Redesigning a helical minibinder against a nucleotidyltransferase family protein

The starting design is a 70-residue minibinder with four helices. Its fourth helix lies across the strands and helices of the target, a nucleotidyltransferase family protein from a Gammaproteobacteria bacterium, while the other three add flanking contacts.

Target sequence: MDFVEVSSTLLQDFSKEGVHYAVIGGFALGFWGVTRATADMDFLLLLEDAENAEGILTRYGYTADYKTENVARFQSPNSKFGSIDIIYAFRDVSRNMLKRSVTVEFGEDLFVRTLVPEDIIGLKVQAITNDNSRFNQDFADIQALLAVKSEAGNAIDWEVLGEYFELFKRGDLLQELKATYVTNQ

Starting binder sequence: MSEFEKKVEETEEKIKKRFKEEGESIAELAESDPEYNSLRRKLEDIFDDNGFGDSMFEIIMLEIEDEFLN

The two are predicted to dock like this:
């Protein structure tokens, strides 16, 4: 996949036609300065926009490989576009991720929608809760995301974080993070 | 319907049933419910075997919980 080509064409069409999307996964971490090697681009996309978004995808040679209720994989024969994976936002939790999502500039004049760090952190708290073997890597990513926001002078949304950490019963971990970053606001 | 689609739907329905029957949070089931942890690992393996990213799997799990707790 050629990220510059995809961002300047497909994702520009999504934005022009009012498709509500956000890049997730490794590219989302990358937009916030947390380096990841990734080959494919994953999307969270509003369920109501699925027909419009899939129509736009056909302009770039995409066809569906398979779909479940929430998840679809699309493949293009054009190697610049390649494979993309979409998760559709059904419930308030993922719809609110889209509402909080932001436009980031990547390179010169490339604009992409992505999750705010607080929602990425929430997904990582969930991953830790379900599989504690992920703790070292995912907690390091959480700290890196908070450090990037703090160093940029951007306010950390402790209310959104609080909701995630309470949901997963990790108030202990939230208090540790607050002790590090609240004094630096 | 593909084997991926069948496996995902069957596993998701069993997880949803577990939430409905127990009324617990993900945190509580993850800590103490062997059936939930077996089903979650199975679903994660299905996604990994098909090359889906971790964030997509986590969002699916979060949506399942949101359905039953809100």

All structures and binding effects described here are computed, and none is measured in a laboratory. Each trial makes substitutions in the template, the best binder so far.

What do E to I at position 5, E to T at position 58 and E to Q at position 67 do? Binder E5 hydrogen-bonds to the target's K67 backbone, E58 to target Q126, and E67 forms a salt bridge with target R91. The set is predicted to impair binding. I5 and T58 make only packing contacts, and Q67 trades the salt bridge for a hydrogen bond. These polar losses may add up.

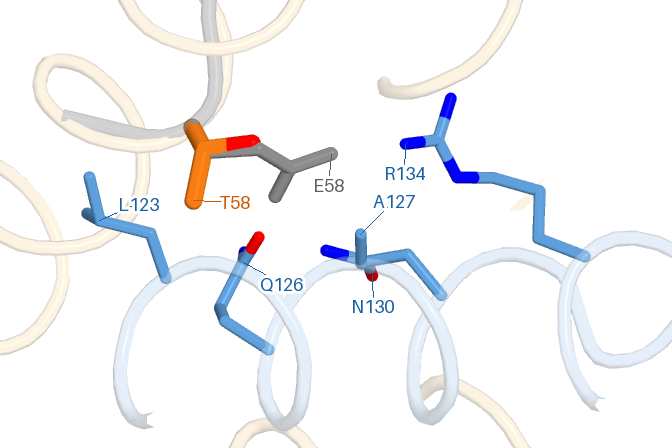
E to T at position 58 near target L123, Q126 and A127, with the old side chain gray, the new one orange and target residues blue. Only one of the repeated predictions is pictured each time, with dashes for its possible hydrogen bonds; some don't hold up in repeat predictions, and the text doesn't count them.

How does M to E at position 56 fare? This fourth-helix methionine rests against target D42, V71, D85, I86 and I87. Predicted affinity decreases. E56 sits close to the target's D42 and D85, where like charges probably repel.

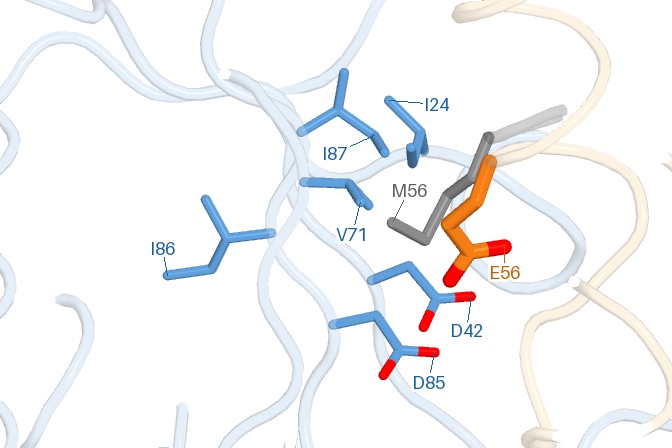
M to E at position 56, with target D42, D85 and I87.

What about M to N at position 56, in the same site on the target's strands? It is inferior by the score. N56 reaches only target I87. Since asparagine is uncharged, the two trials together suggest that this site needs nonpolar bulk.

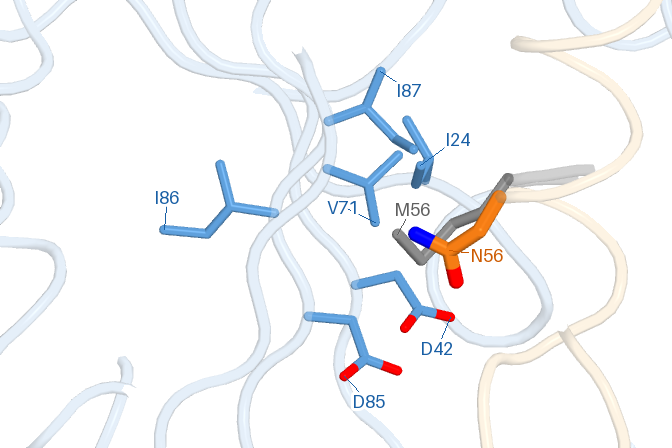
M to N at position 56, with target V71, I86 and I87.

What comes of S to T at position 25, a loop residue that grazes target L167 and K169? It is predicted to improve binding and enters the template. T25 only brushes target L167, so its contacts do not explain the gain.

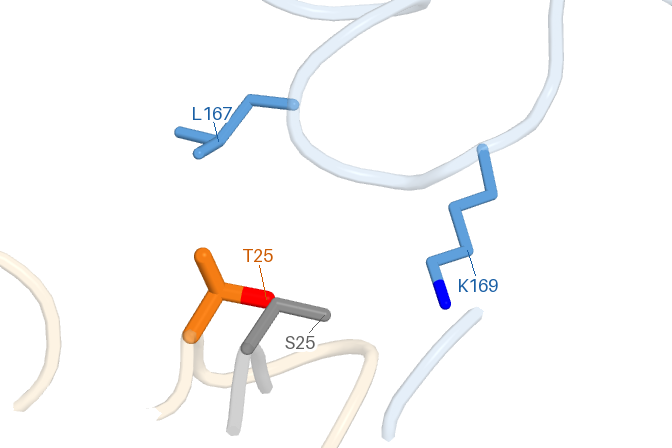
S to T at position 25, beside target L167 and K169.

What follows from E to I at position 5, F to E at position 52 and E to S at position 63? Binder E5 bonds to the target's K67 backbone, F52 lies against target V71, R73 and D85, and E63 bonds to target S94 and the F90 and R91 backbone. Predicted affinity decreases sharply, and the binder cannot be placed reliably. Putting an acid near target D85 and shortening a hydrogen-bonding side chain are both plausible causes.

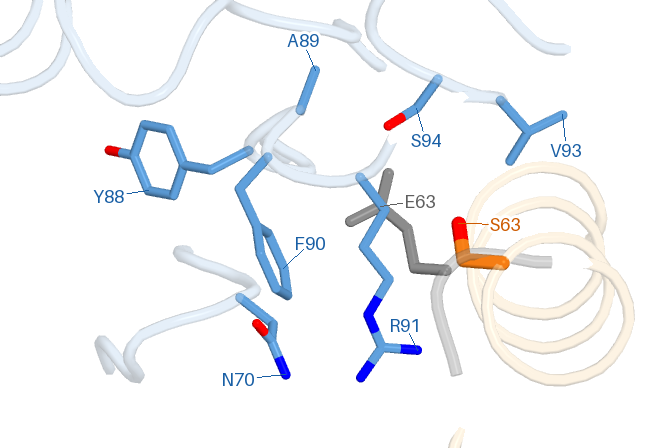
E to S at position 63, with target F90, R91 and S94.

How do N to Y at position 50, E to L at position 58 and E to Q at position 63 perform? Binder N50 bonds through its backbone to target R73, E58 bonds to target Q126 and N130, and E63 to the target's F90, R91 and S94. The set is superior by the score, and all three are carried forward. Y50 adds contact with target Y66, L58 nestles against target L123, Q126 and A127, and Q63 bonds to target S94 and the Y88 and F90 backbone. Unlike glutamate, glutamine can donate hydrogen bonds to backbone carbonyls, which may help, though no substitution is isolated.

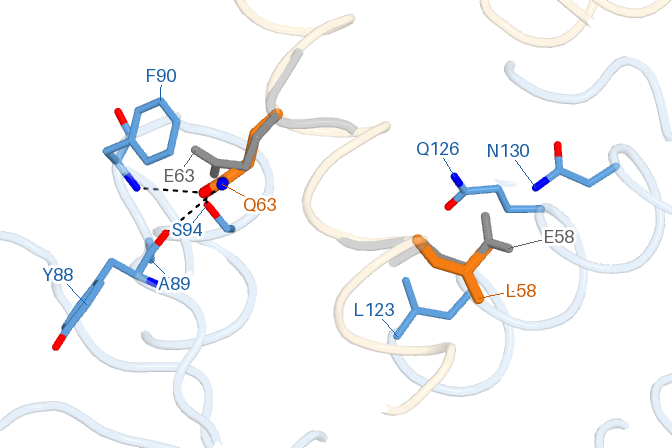
E to Q at position 63 and E to L at position 58, with target Y88, F90, S94, L123 and Q126.

What is the effect of E to Y at position 5, L to Y at position 62 and E to Y at position 67? Binder E5 contacts target K67 and T68, L62 meets target V93 and Q126, and E67 pairs with target R91. Predicted affinity is essentially unchanged, and the template stays. Y62 extends to target G122, L123, Y164 and F168, but Y5 loses its backbone bond and Y67 its salt bridge. Gains and losses may cancel.

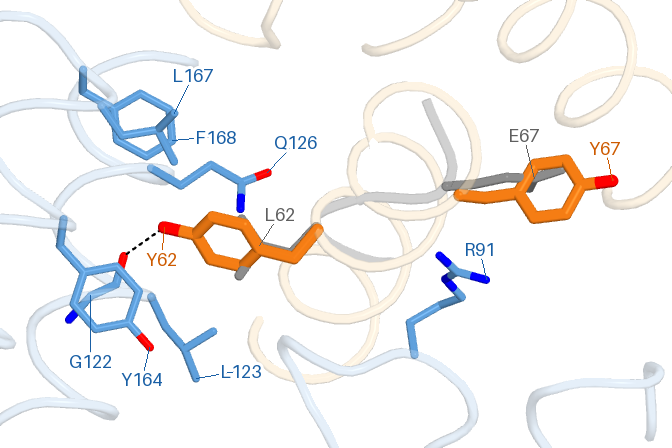
L to Y at position 62 and E to Y at position 67, with target R91, G122, Y164 and F168.

How does the template respond to F to S at position 47, L to F at position 58 and I to V at position 60? Binder F47 covers target V71, L58 touches target L123, Q126 and A127, and I60 touches target N70, V71 and I87. The combination is predicted to impair binding. S47 makes no lasting contact, F58 misses L123, and V60 keeps only N70. Reduced nonpolar coverage of the target's strands is a likely cost.

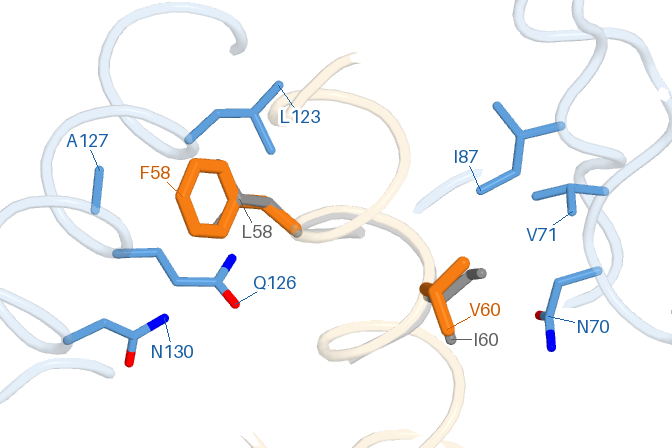
L to F at position 58 and I to V at position 60, with target V71, I87, L123 and Q126.

What happens with E to V at position 28, Y to N at position 50 and L to I at position 58? Binder E28 skims target K169, Y50 leans on target Y66, and L58 sits by target L123. This variant is inferior by the score. V28 and I58 keep much the same partners, while N50 replaces ring packing with a hydrogen bond to Y66. The lost ring may matter, as may a salt bridge lost between binder E31 and target K169.

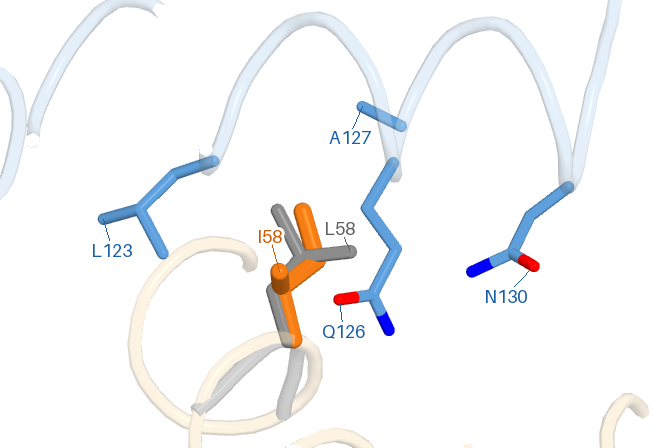
L to I at position 58, with target L123, Q126 and A127.

What do I to T at position 46, I to L at position 60 and F to M at position 68 bring? Of these binder residues, only I60 consistently touches the target, at N70, V71 and I87. Predicted affinity increases, and all three join the template. L60 keeps only I87, and T46 and M68 have no stable partners. Elsewhere, binder F52 regains target V71 and binder D66 forms a salt bridge with target R91. The binder may be seated differently, but the direct contacts leave the gain unexplained.

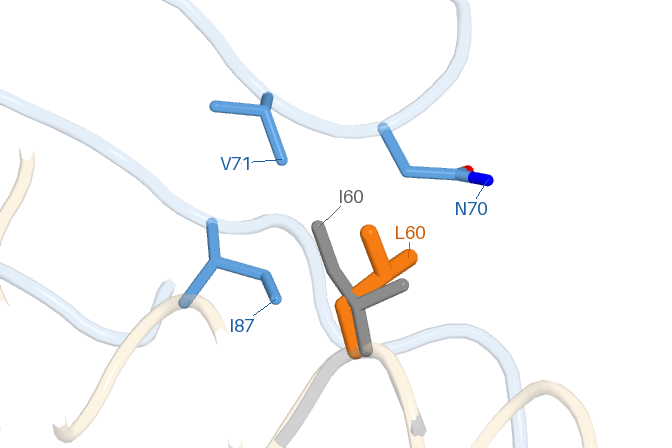
I to L at position 60, with target N70, V71 and I87.

How do I to E at position 26, S to D at position 55 and M to L at position 56 compare? Binder I26 touches target F168, S55 target I24, and M56 the strand site around target I87. The variant ties with the template by the score and is not kept. E26 bonds to target Q126 and N130, and D55 to the target's G25 backbone, perhaps only repaying the cost of shielding their charges from water. L56 retains methionine's contacts, consistent with a need for nonpolar bulk.

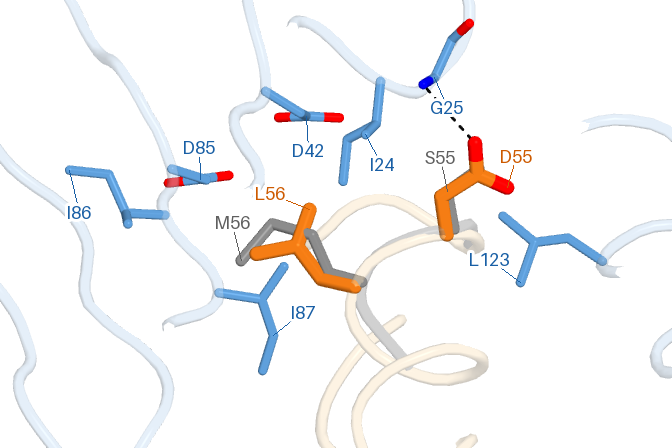
M to L at position 56 and S to D at position 55, with target I24, G25 and I87.

What results from E to P at position 12, E to H at position 28 and L to M at position 60? Binder E12, in the first helix, has no regular partner, E28 grazes target K169, and L60 contacts target I87. The set is predicted to impair binding severely. M60 adds target N70 and F90, and H28 makes no lasting contact, while binder F4 loses target Y66 and binder E5 loses target K67. Proline probably distorts the first helix, although it is not tested alone.

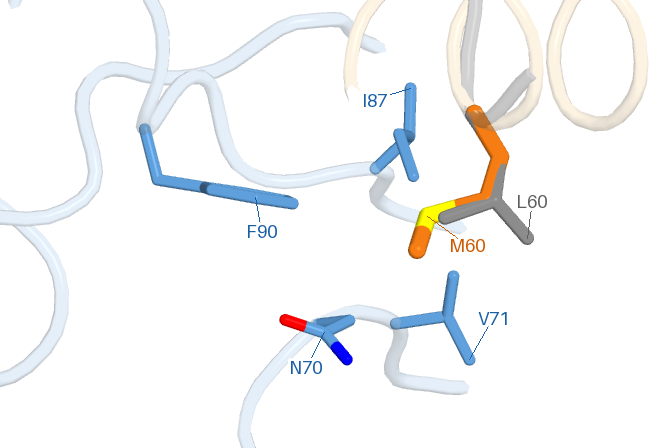
L to M at position 60, with target N70, I87 and F90.

What does L to H at position 58 do to a residue lying against target L123, Q126 and A127? Predicted affinity holds about level, and leucine stays. H58 loses L123 but keeps the other two and its backbone bond to Q126, suggesting that the L123 contact is dispensable here.

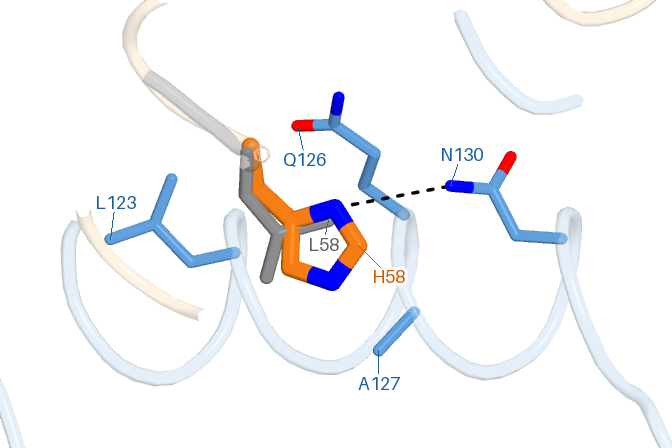
L to H at position 58, with target L123, Q126 and A127.

How do S to E at position 2, E to L at position 5 and L to N at position 62 fare? Binder S2 touches target Y66, E5 spans target Y66 to T68, and L62 meets target V93 and Q126. They are inferior by the score. E2 loses its contact, L5 keeps only T68, and N62 stays by V93 while bonding to Q126. A looser hold around target Y66 and a more polar position 62 could both contribute.

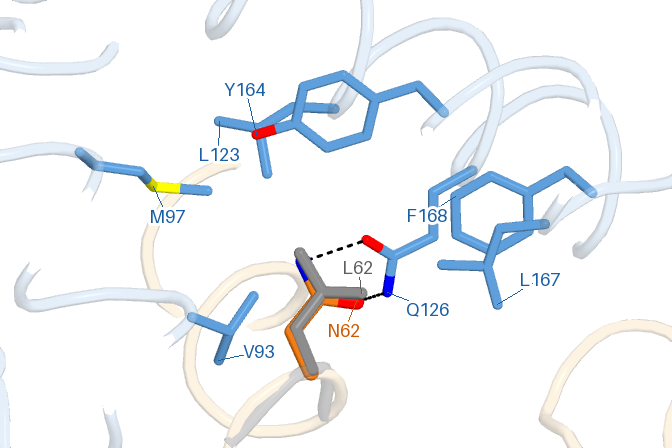
L to N at position 62, with target V93 and Q126.

What comes of E to M at position 5, R to I at position 40 and F to Y at position 47? Binder E5 and R40 bond to the target's backbone at K67 and N130, respectively, and F47 covers target V71. Predicted affinity decreases. Y47 keeps V71, but M5 merely touches K67 and I40 has no stable partner. Losing both hydrogen bonds is the likeliest reason.

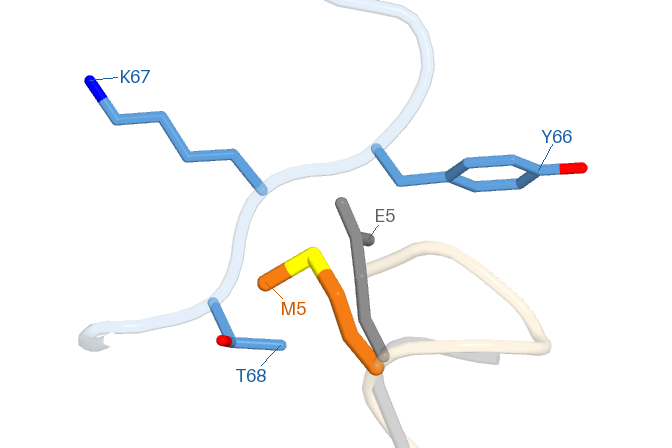
E to M at position 5, with target Y66, K67 and T68.

The best design is the template carrying T25, T46, Y50, L58, L60, Q63 and M68. It is far superior to the start by the score, with a confidently predicted interface.

Final binder sequence: MSEFEKKVEETEEKIKKRFKEEGETIAELAESDPEYNSLRRKLEDTFDDYGFGDSMFLILMLQIEDEMLN

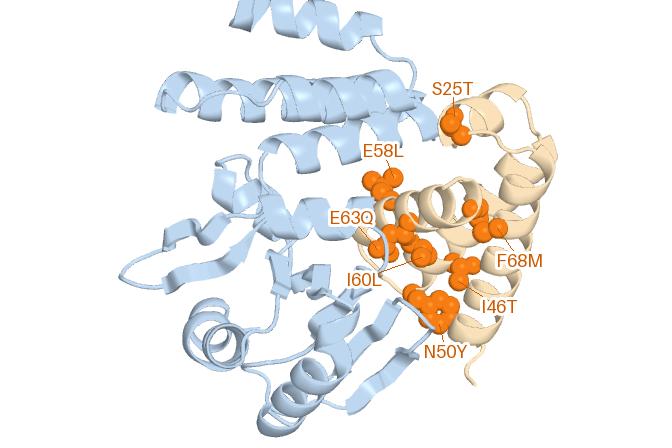
The final complex, with the target pale blue, the binder pale orange and side chains that differ from the start as orange spheres.

What does this target want from a binder? The predictions favor a fourth helix with nonpolar side chains at 56, 59, 60 and 62, facing target I87, L123 and V93, and aromatic rings at 47, 50 and 52 over target Y66 and V71. Position 58 accepts leucine or histidine. Around this core they favor polar anchors: binder Q63 at the target's Y88 and F90 backbone, E5 at its K67 backbone, R40 at its N130, and the acids D54 and D66 opposite its R134 and R91. Most of these preferences rest on grouped substitutions or on contacts alone.

The clearest thing the predictions disfavor is an acidic or small polar residue at 56. Less directly, they argue against an acid at 52, serine at 47 or 63, proline within the first helix, and removing several polar anchors at once.